The target was the bacterial peptide methionine sulfoxide reductase MsrB: MSEHLSPSGHDLTPLTDQEKQQRAAALTPEEQRILLNQGTEPPFCGGLLDNKEDGVYHCKLCDLPLFHSATKFESGTGWPSFYQPVDDTHIRRLEDHSHGMIRTEIRCARCDGHLGHVFPDGPPPTGERHCLNSASLVFKVG

The starting design was an 84-residue minibinder: DEDEAALAEALRSMIYRASREILFEYDIDEEEEFIEVLYRRLMASKDFRRLLRRMGLSGERAYRRVRRDYRRMRRARGLSRFRR

Backbone model:
């Protein structure tokens, strides 16, 4: 992964192990389980699921901007859904073979924190549904 | 701990995708007819049957789970047709 600025001008330089440890210490055990250990929050329980405010969803661990509210849509699946990230290079995609399925995991490109999965069943213009754990995100108004 | 939330995510994602496919393939107005078509399509998938087994769901319980999850998605308006 590139260690320089993304096309949108954000620093993608990976965090050092020490920086990750320091930031991770501020996370709750559930947030650590999800961001660091690929956990999934229960459906309909996430604090950002019903958020309708205008703004940007950032990675909770490293603060990289990930999704703008304008791309959020209601899927009814029980998790926050977005059809496009703010910058494609801010999201890293990995094949996931867990649970008897082949899915595409998404992670923060800067800190490698687990975000959720992306599916090819979303709305235009991308046709994608980025399915996020609220616990992996922090919302900033504006 | 069986990671129930992860299994639920997989299940609801399969239901969501299949529901969207049916909405674009068919013009089914009656909810019960839609759910019957949906359930039949899902049960034709080996991946779906495997997921149900991992969750300990079978028979009527599996049907009721699919019906429940589908109806939640409908009430949230998550199954609106995106392309026409």
């Amino acid at each position: 992964m590139s260690e320089h600025l993304s096309p949108s001008g954000h620093d993608l330089t990976p965090l050092t192990d020490q920086e990750k440890q320091q930031r991770a210490a501020a996370l709750t055990p559930e947030e650590q389980r999800i961001l660091l250990n690929q956990g999934t929050e229960p459906p309909f329980c996430g604090g950002l699921l019903d958020n309708k405010e205008d703004g940007v969803y950032h990675c909770k661990l490293c603060d990289l901007p990930l999704f703008h509210s304008a791309t959020k849509f209601e899927s009814g699946t029980g998790w926050p859904s977005f059809y496009q990230p703010v910058d494609d290079t801010h999201i890293r995609r990995l094949e996931d073979h867990s649970h008897g399925m082949i899915r595409t995991e998404i992670r923060c490109a800067r800190c490698d924190g687990h975000l959720g999965h992306v599916f090819p069943d979303g709305p235009p213009p991308t046709g994608e549904r980025h399915c996020l754990n609220s616990a992996s995100l922090v919302f900033k108004v504006g | 701990d069986e990671d129930e939330a992860a299994l639920a995510e997989a299940l609801r994602s399969m239901i969501y995708r299949a529901s969207r496919e049916i909405l674009f393939e068919y013009d089914i107005d009656e909810e019960e007819e839609f759910i019957e078509v949906l359930y039949r399509r899902l049960m034709a998938s080996k991946d779906f049957r495997r997921l149900l087994r991992r969750m300990g769901l079978s028979g009527e319980r599996a049907y009721r789970r699919v019906r429940r999850d589908y109806r939640r998605m409908r009430r949230a308006r998550g199954l609106s047709r995106f392309r026409r």

The site consisted mostly of target loops, along with strand residues such as Arg103, His117, Phe119 and Arg129. Helix 1 of the binder lay across it, with Glu9 and Arg12 against target Trp79 and Tyr16 among target Ser75, Thr77, Asp121 and Arg129. Helix 3 met the target loop around His99, and helix 4 met target Phe44, Gly76 and Thr77. All structures and binding outcomes here were computed, and none was measured.

The first candidate, R54S+G78N, was flagged for a large predicted loss of affinity against the starting design. Binder Arg54, in helix 3, had rested on target His99, while binder Gly78, in a loop, had only grazed target Glu74, Ser75 and Gly76. The variant could not be placed reliably on the target. Serine may have been too short to reach the histidine, or the loop may have needed the flexibility of glycine.

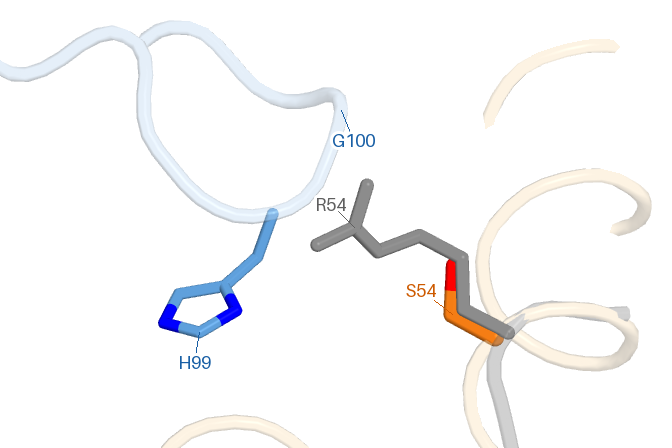
R54S overlaid on the earlier pose near target His99 and Gly100, with the old side chain gray, the new one orange and target residues blue. Dashes in these pictures mark polar contacts in a single prediction; only those that persist from model to model count as bonds in the text.

The predicted affinity of E9R+F82M came out far behind that of the starting design. Binder Glu9 had formed a salt bridge with target Arg103 and a hydrogen bond to His117, and binder Phe82 had lain against target Gly122, Pro123 and Pro124. No dependable pose emerged. An arginine beside Arg103 would plausibly turn attraction into repulsion, although its effect was not separated from that of F82M.

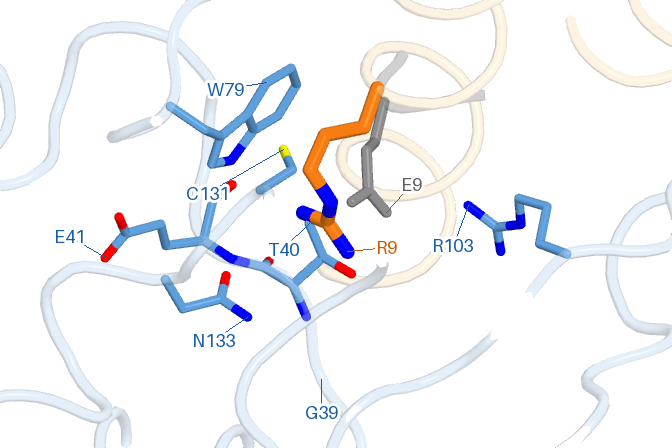
E9R overlaid on the earlier pose, with target Thr40, Trp79, Arg103 and Cys131.

In this binder, R54N+G78K was predicted to reduce binding sharply. The same two positions, facing target His99 and the stretch from Glu74 to Gly76, received different side chains, and the placement again became uncertain. This suggested that the long arginine, the small glycine or both were useful, without showing which.

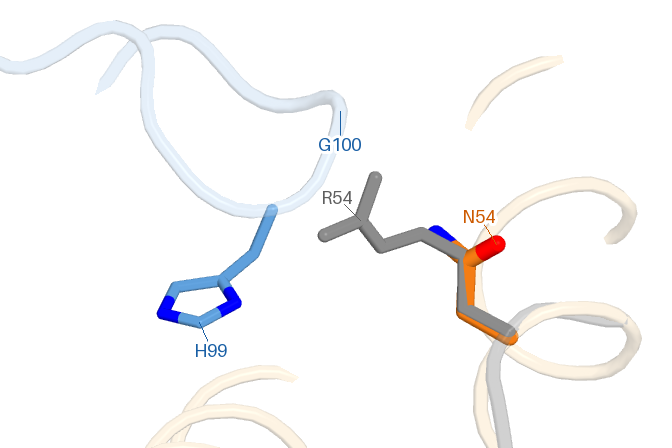
R54N overlaid on the earlier pose, beside target His99 and Gly100.

The computed binding call for Y16N was a large loss. Binder Tyr16, in helix 1, had spanned target Ser75, Thr77, Asp121 and Arg129, and with asparagine there the complex had no clear arrangement. As a lone mutation, this tied the loss to position 16. A short amide probably could not replace a broad ring that touched two loops and a strand at once.

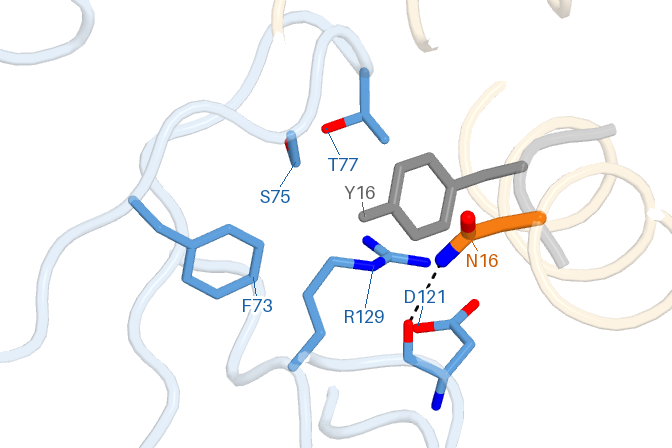
Y16N among target Phe73, Ser75, Thr77, Asp121 and Arg129.

M73S+R83I drew a flag for a steep drop in predicted affinity. Binder Met73, in helix 4, had covered target Gly76 and Thr77, whereas binder Arg83, in the terminal loop, had no lasting partner. The variant gave no trustworthy pose. Loss of the methionine's nonpolar packing was the simpler explanation, but R83I could not be excluded.

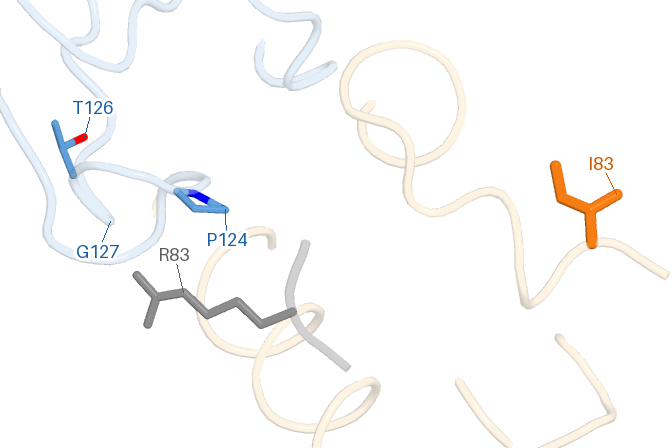
R83I overlaid on the earlier pose, near target Pro124, Thr126 and Gly127.

Set against the starting design, S13N+M73F fell far behind in modelled affinity. Binder Ser13, in helix 1, had sat against target Phe119, and binder Met73 against target Gly76 and Thr77. Both replacements were bulkier, so either could have crowded a close fit, though the pose was too uncertain to show it.

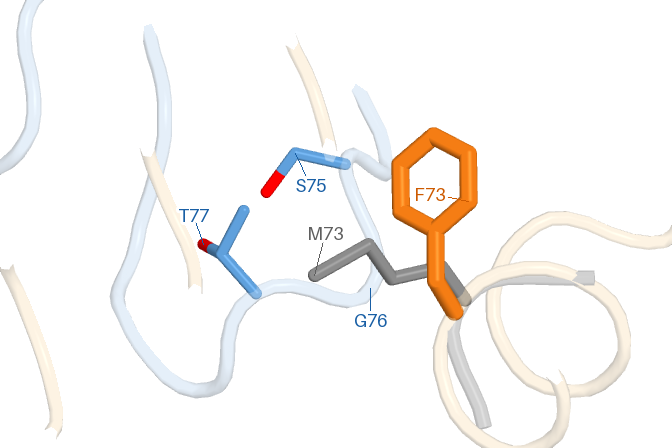
M73F overlaid on the earlier pose, beside target Ser75, Gly76 and Thr77.

Y16T was expected to reduce binding greatly. Threonine kept a hydroxyl group but lacked the ring and reach with which binder Tyr16 had met target Ser75, Thr77, Asp121 and Arg129, and it is also less suited to helices. The binder again had no settled position, suggesting that a small polar group was insufficient here.

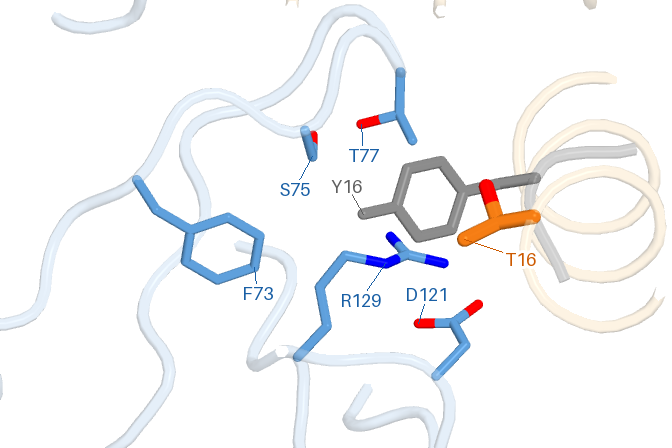
Y16T with target Phe73, Ser75, Thr77, Asp121 and Arg129.

For E2P+R77M, the predicted binding call was a gain, and this candidate became the best design so far. Binder Arg77, in helix 4, had only brushed target Glu74, whereas Met77 packed against both Glu74 and Ser75. Near the binder's N-terminus, Glu2 had made no steady contact, and Pro2 lightly touched target Arg33. Closer packing by methionine may have been worth more than a loose pairing of opposite charges, but neither mutation was tested alone. Both were carried forward.

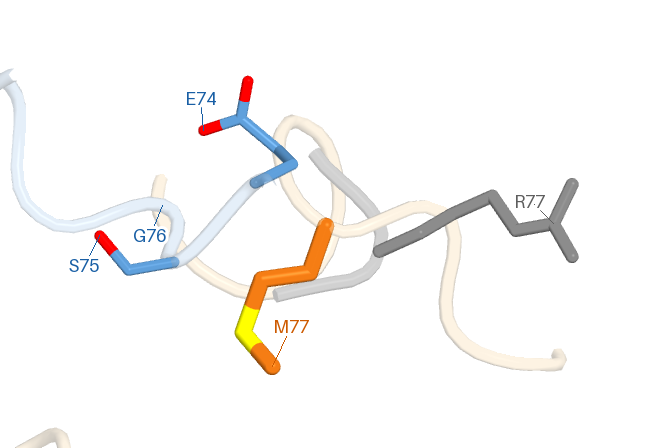
R77M next to target Glu74, Ser75 and Gly76.

The flag on Y16Q+L51I was a large predicted affinity loss against the new best design. Binder Tyr16 had still been seated between the target's Ser75 and Asp121 loops, while binder Leu51, in helix 3, had no regular contact with the target. No reliable complex was obtained. Given the single mutations at position 16, removing the ring was probably enough to explain this.

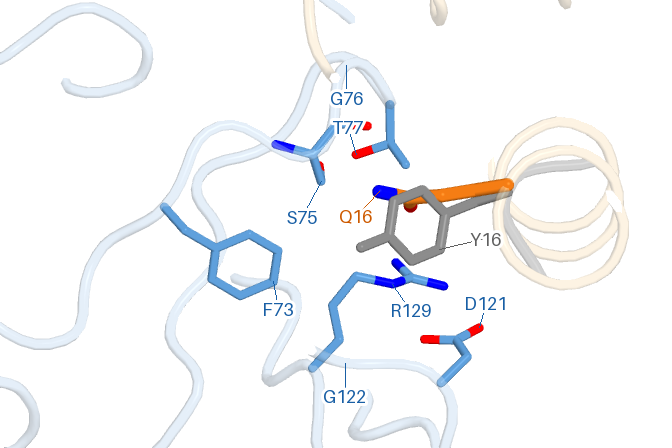
Y16Q overlaid on the earlier pose, among target Ser75, Thr77, Asp121 and Arg129.

The computed affinity of E9F+D47T came out far behind the best design so far. Phenylalanine could not retain binder Glu9's salt bridge to target Arg103 or its hydrogen bond to His117. Binder Asp47, in helix 3, had no stable target contact, though threonine there might have affected the helix itself. Without a credible pose, the loss could not be assigned to either mutation.

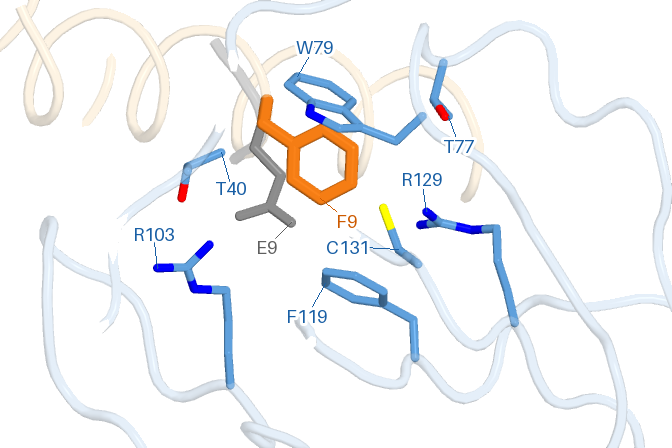
E9F overlaid on the earlier pose, with target Thr40, Trp79, Arg103, Phe119 and Cys131.

In this binder, Y16Q+L51R was modelled to weaken binding severely. It again removed the tyrosine ring from target Ser75, Thr77, Asp121 and Arg129, and this time put a charge at binder position 51, outside the interface. The placement was unresolved with either replacement of Leu51, pointing to the shared Y16Q as the likely cause.

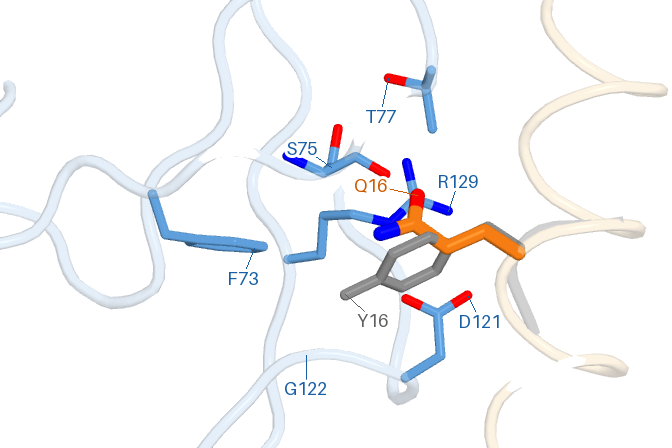
Y16Q overlaid on the earlier pose, near target Phe73, Ser75, Thr77, Asp121 and Arg129.

The modelled binding call for R12A was a gain. Binder Arg12, in helix 1, had lain against target Phe44, Thr77 and Trp79, and alanine kept only Thr77. In helix 4, binder Ala76 gained contact with target Glu74, while Met77 lost contact with target Ser75. These contacts did not readily explain the improvement. Possibly a small, helix-favoring residue avoided the cost of confining a long, charged side chain. R12A joined the best design so far.

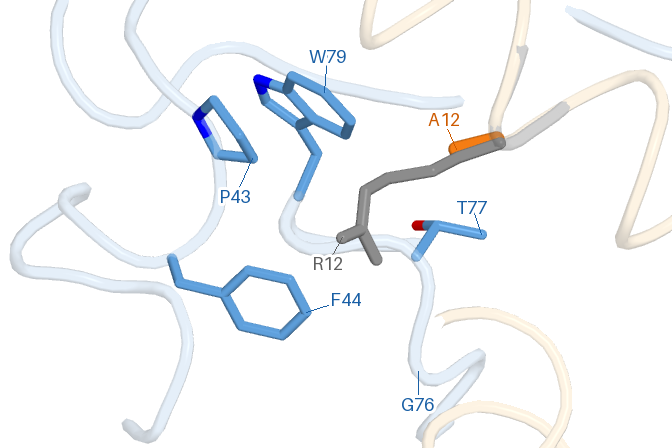
R12A with target Pro43, Phe44, Gly76, Thr77 and Trp79.

F82D was flagged as making little difference to predicted affinity and was not kept. Although binder Phe82 had touched the target's Pro123 loop in the starting design, it had no persistent contact by this stage, and Asp82 made none either. That probably explained why exchanging an aromatic ring for a charge was tolerated.

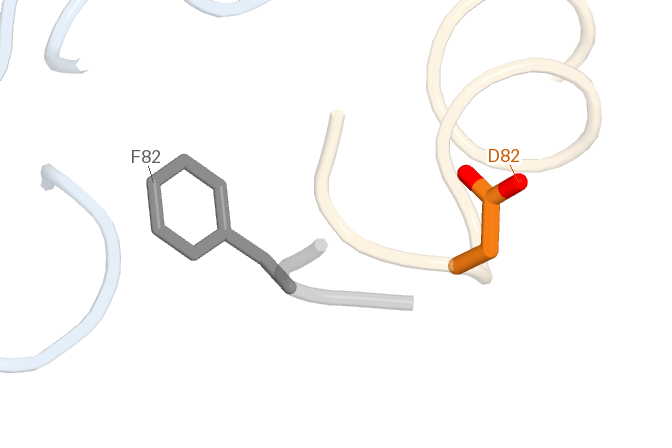
F82D with the old binder overlaid on the new pose and no target residue near enough to draw.

The predicted affinity of A6D+E9F came out ahead of the best design so far, and both mutations were kept. Binder Ala6 had simply rested on target His99, whereas Asp6 hydrogen-bonded to target Thr40 and His99 and formed a salt bridge with Arg103. Binder Phe9 gave up the glutamate's polar bonds to target Arg103 and His117 and packed among Thr40, Trp79, His117, Phe119 and Cys131. Elsewhere, binder Ser13 lost a hydrogen bond to target Arg129, and binder Arg54 lost its packing and backbone hydrogen bond with target His99.

Asp6 appeared to take over the charge pairing from one helical turn away, freeing position 9 to fill a largely aromatic pocket. That could explain why E9F fared differently alongside D47T, although that earlier candidate also still carried Arg12.

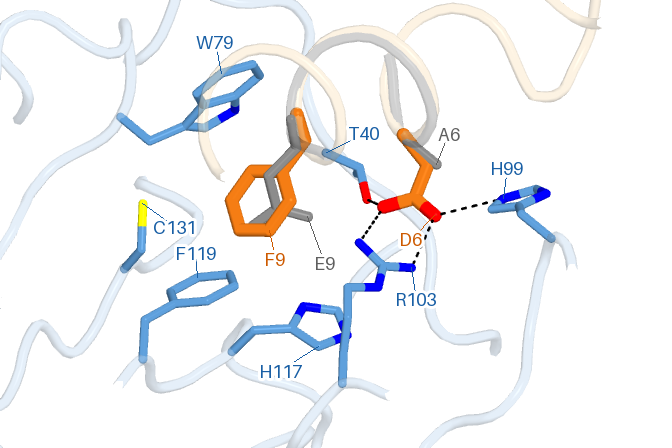
A6D+E9F among target Thr40, Trp79, His99, Arg103, His117, Phe119 and Cys131.

In this binder, A5D was predicted to leave binding about the same, and it was not adopted. Binder Ala5, early in helix 1, had touched target Thr40. Asp5 also reached Glu41 and Pro42, and binder Arg50 gained packing against target Gly100. The aspartate found no salt bridge or hydrogen bond, which may be why the wider contact brought no clear benefit.

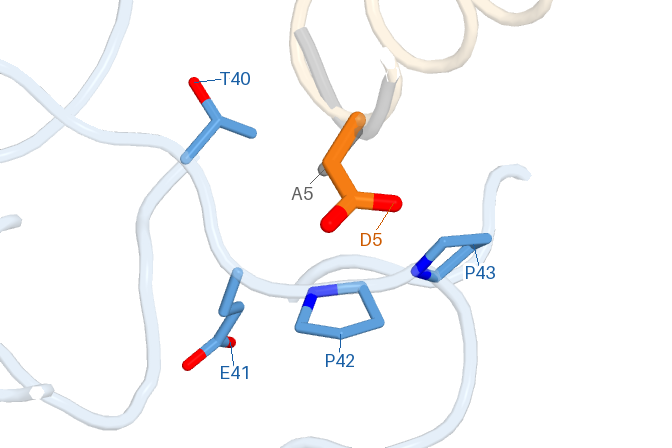
A5D beside target Thr40, Glu41, Pro42 and Pro43.

The computed binding call for Y16K was a large loss. Binder Lys16 still lay against target Ser75 and Thr77 and hydrogen-bonded to the Ser75 backbone, but it lacked the tyrosine's contacts with Asp121 and Arg129. Binder Arg20 replaced Arg17 against target Asp121, and binder Arg54 and Ala76 gained packing on target His99 and Gly76, respectively. A narrow, flexible chain apparently could not fill the ring's space, and its charge may have been unwelcome near target Arg129.

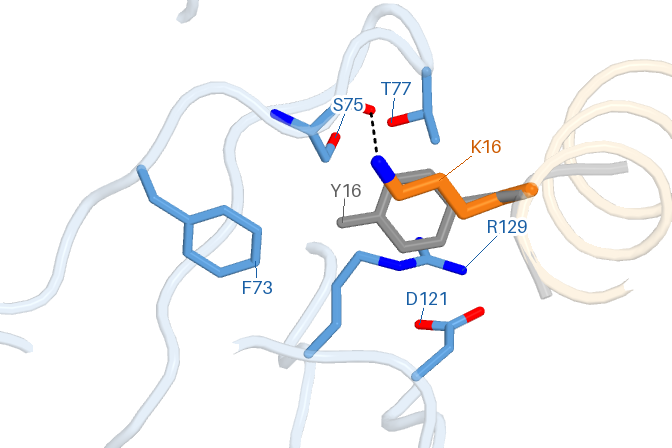
Y16K among target Phe73, Ser75, Thr77, Asp121 and Arg129.

The best design overall carried E2P+A6D+E9F+R12A+R77M, had a confidently modelled interface and stood far above the start in predicted binding: DPDEADLAFALASMIYRASREILFEYDIDEEEEFIEVLYRRLMASKDFRRLLRRMGLSGERAYRRVRRDYRRMRRAMGLSRFRR

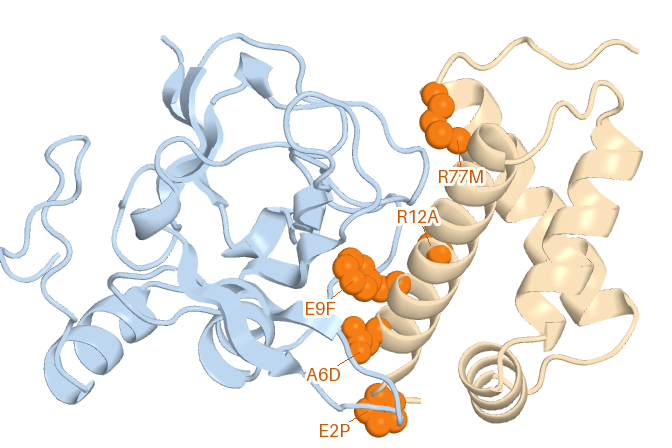
The whole final complex, with the target pale blue, the binder pale orange and the side chains that differ from the start as orange spheres.

For this target, the predictions favored a binder whose first helix presented two aromatic side chains: Phe9 against target Trp79, His117, Phe119 and Cys131, and Tyr16 across target Ser75, Thr77, Asp121 and Arg129. They also favored an acidic partner for target Arg103, supplied by Asp6 once position 9 was aromatic, and alanine over arginine at binder position 12. Around this core, binder Ser13 met target Phe119, Ala10 and Met14 met target Met101, Arg54 hydrogen-bonded to target His99, and Met73 covered target Gly76 and Thr77. Met77 was favored together with Pro2, though neither was among the final steady contacts.

The predictions argued most clearly against replacing binder Tyr16 with a smaller polar residue or lysine. On the weaker evidence of paired mutations, they also disfavored leaving target Arg103 without an acidic partner and disturbing binder Ser13, Arg54, Met73 or Gly78. Adding aspartate at binder position 5 or 82 offered no clear predicted benefit.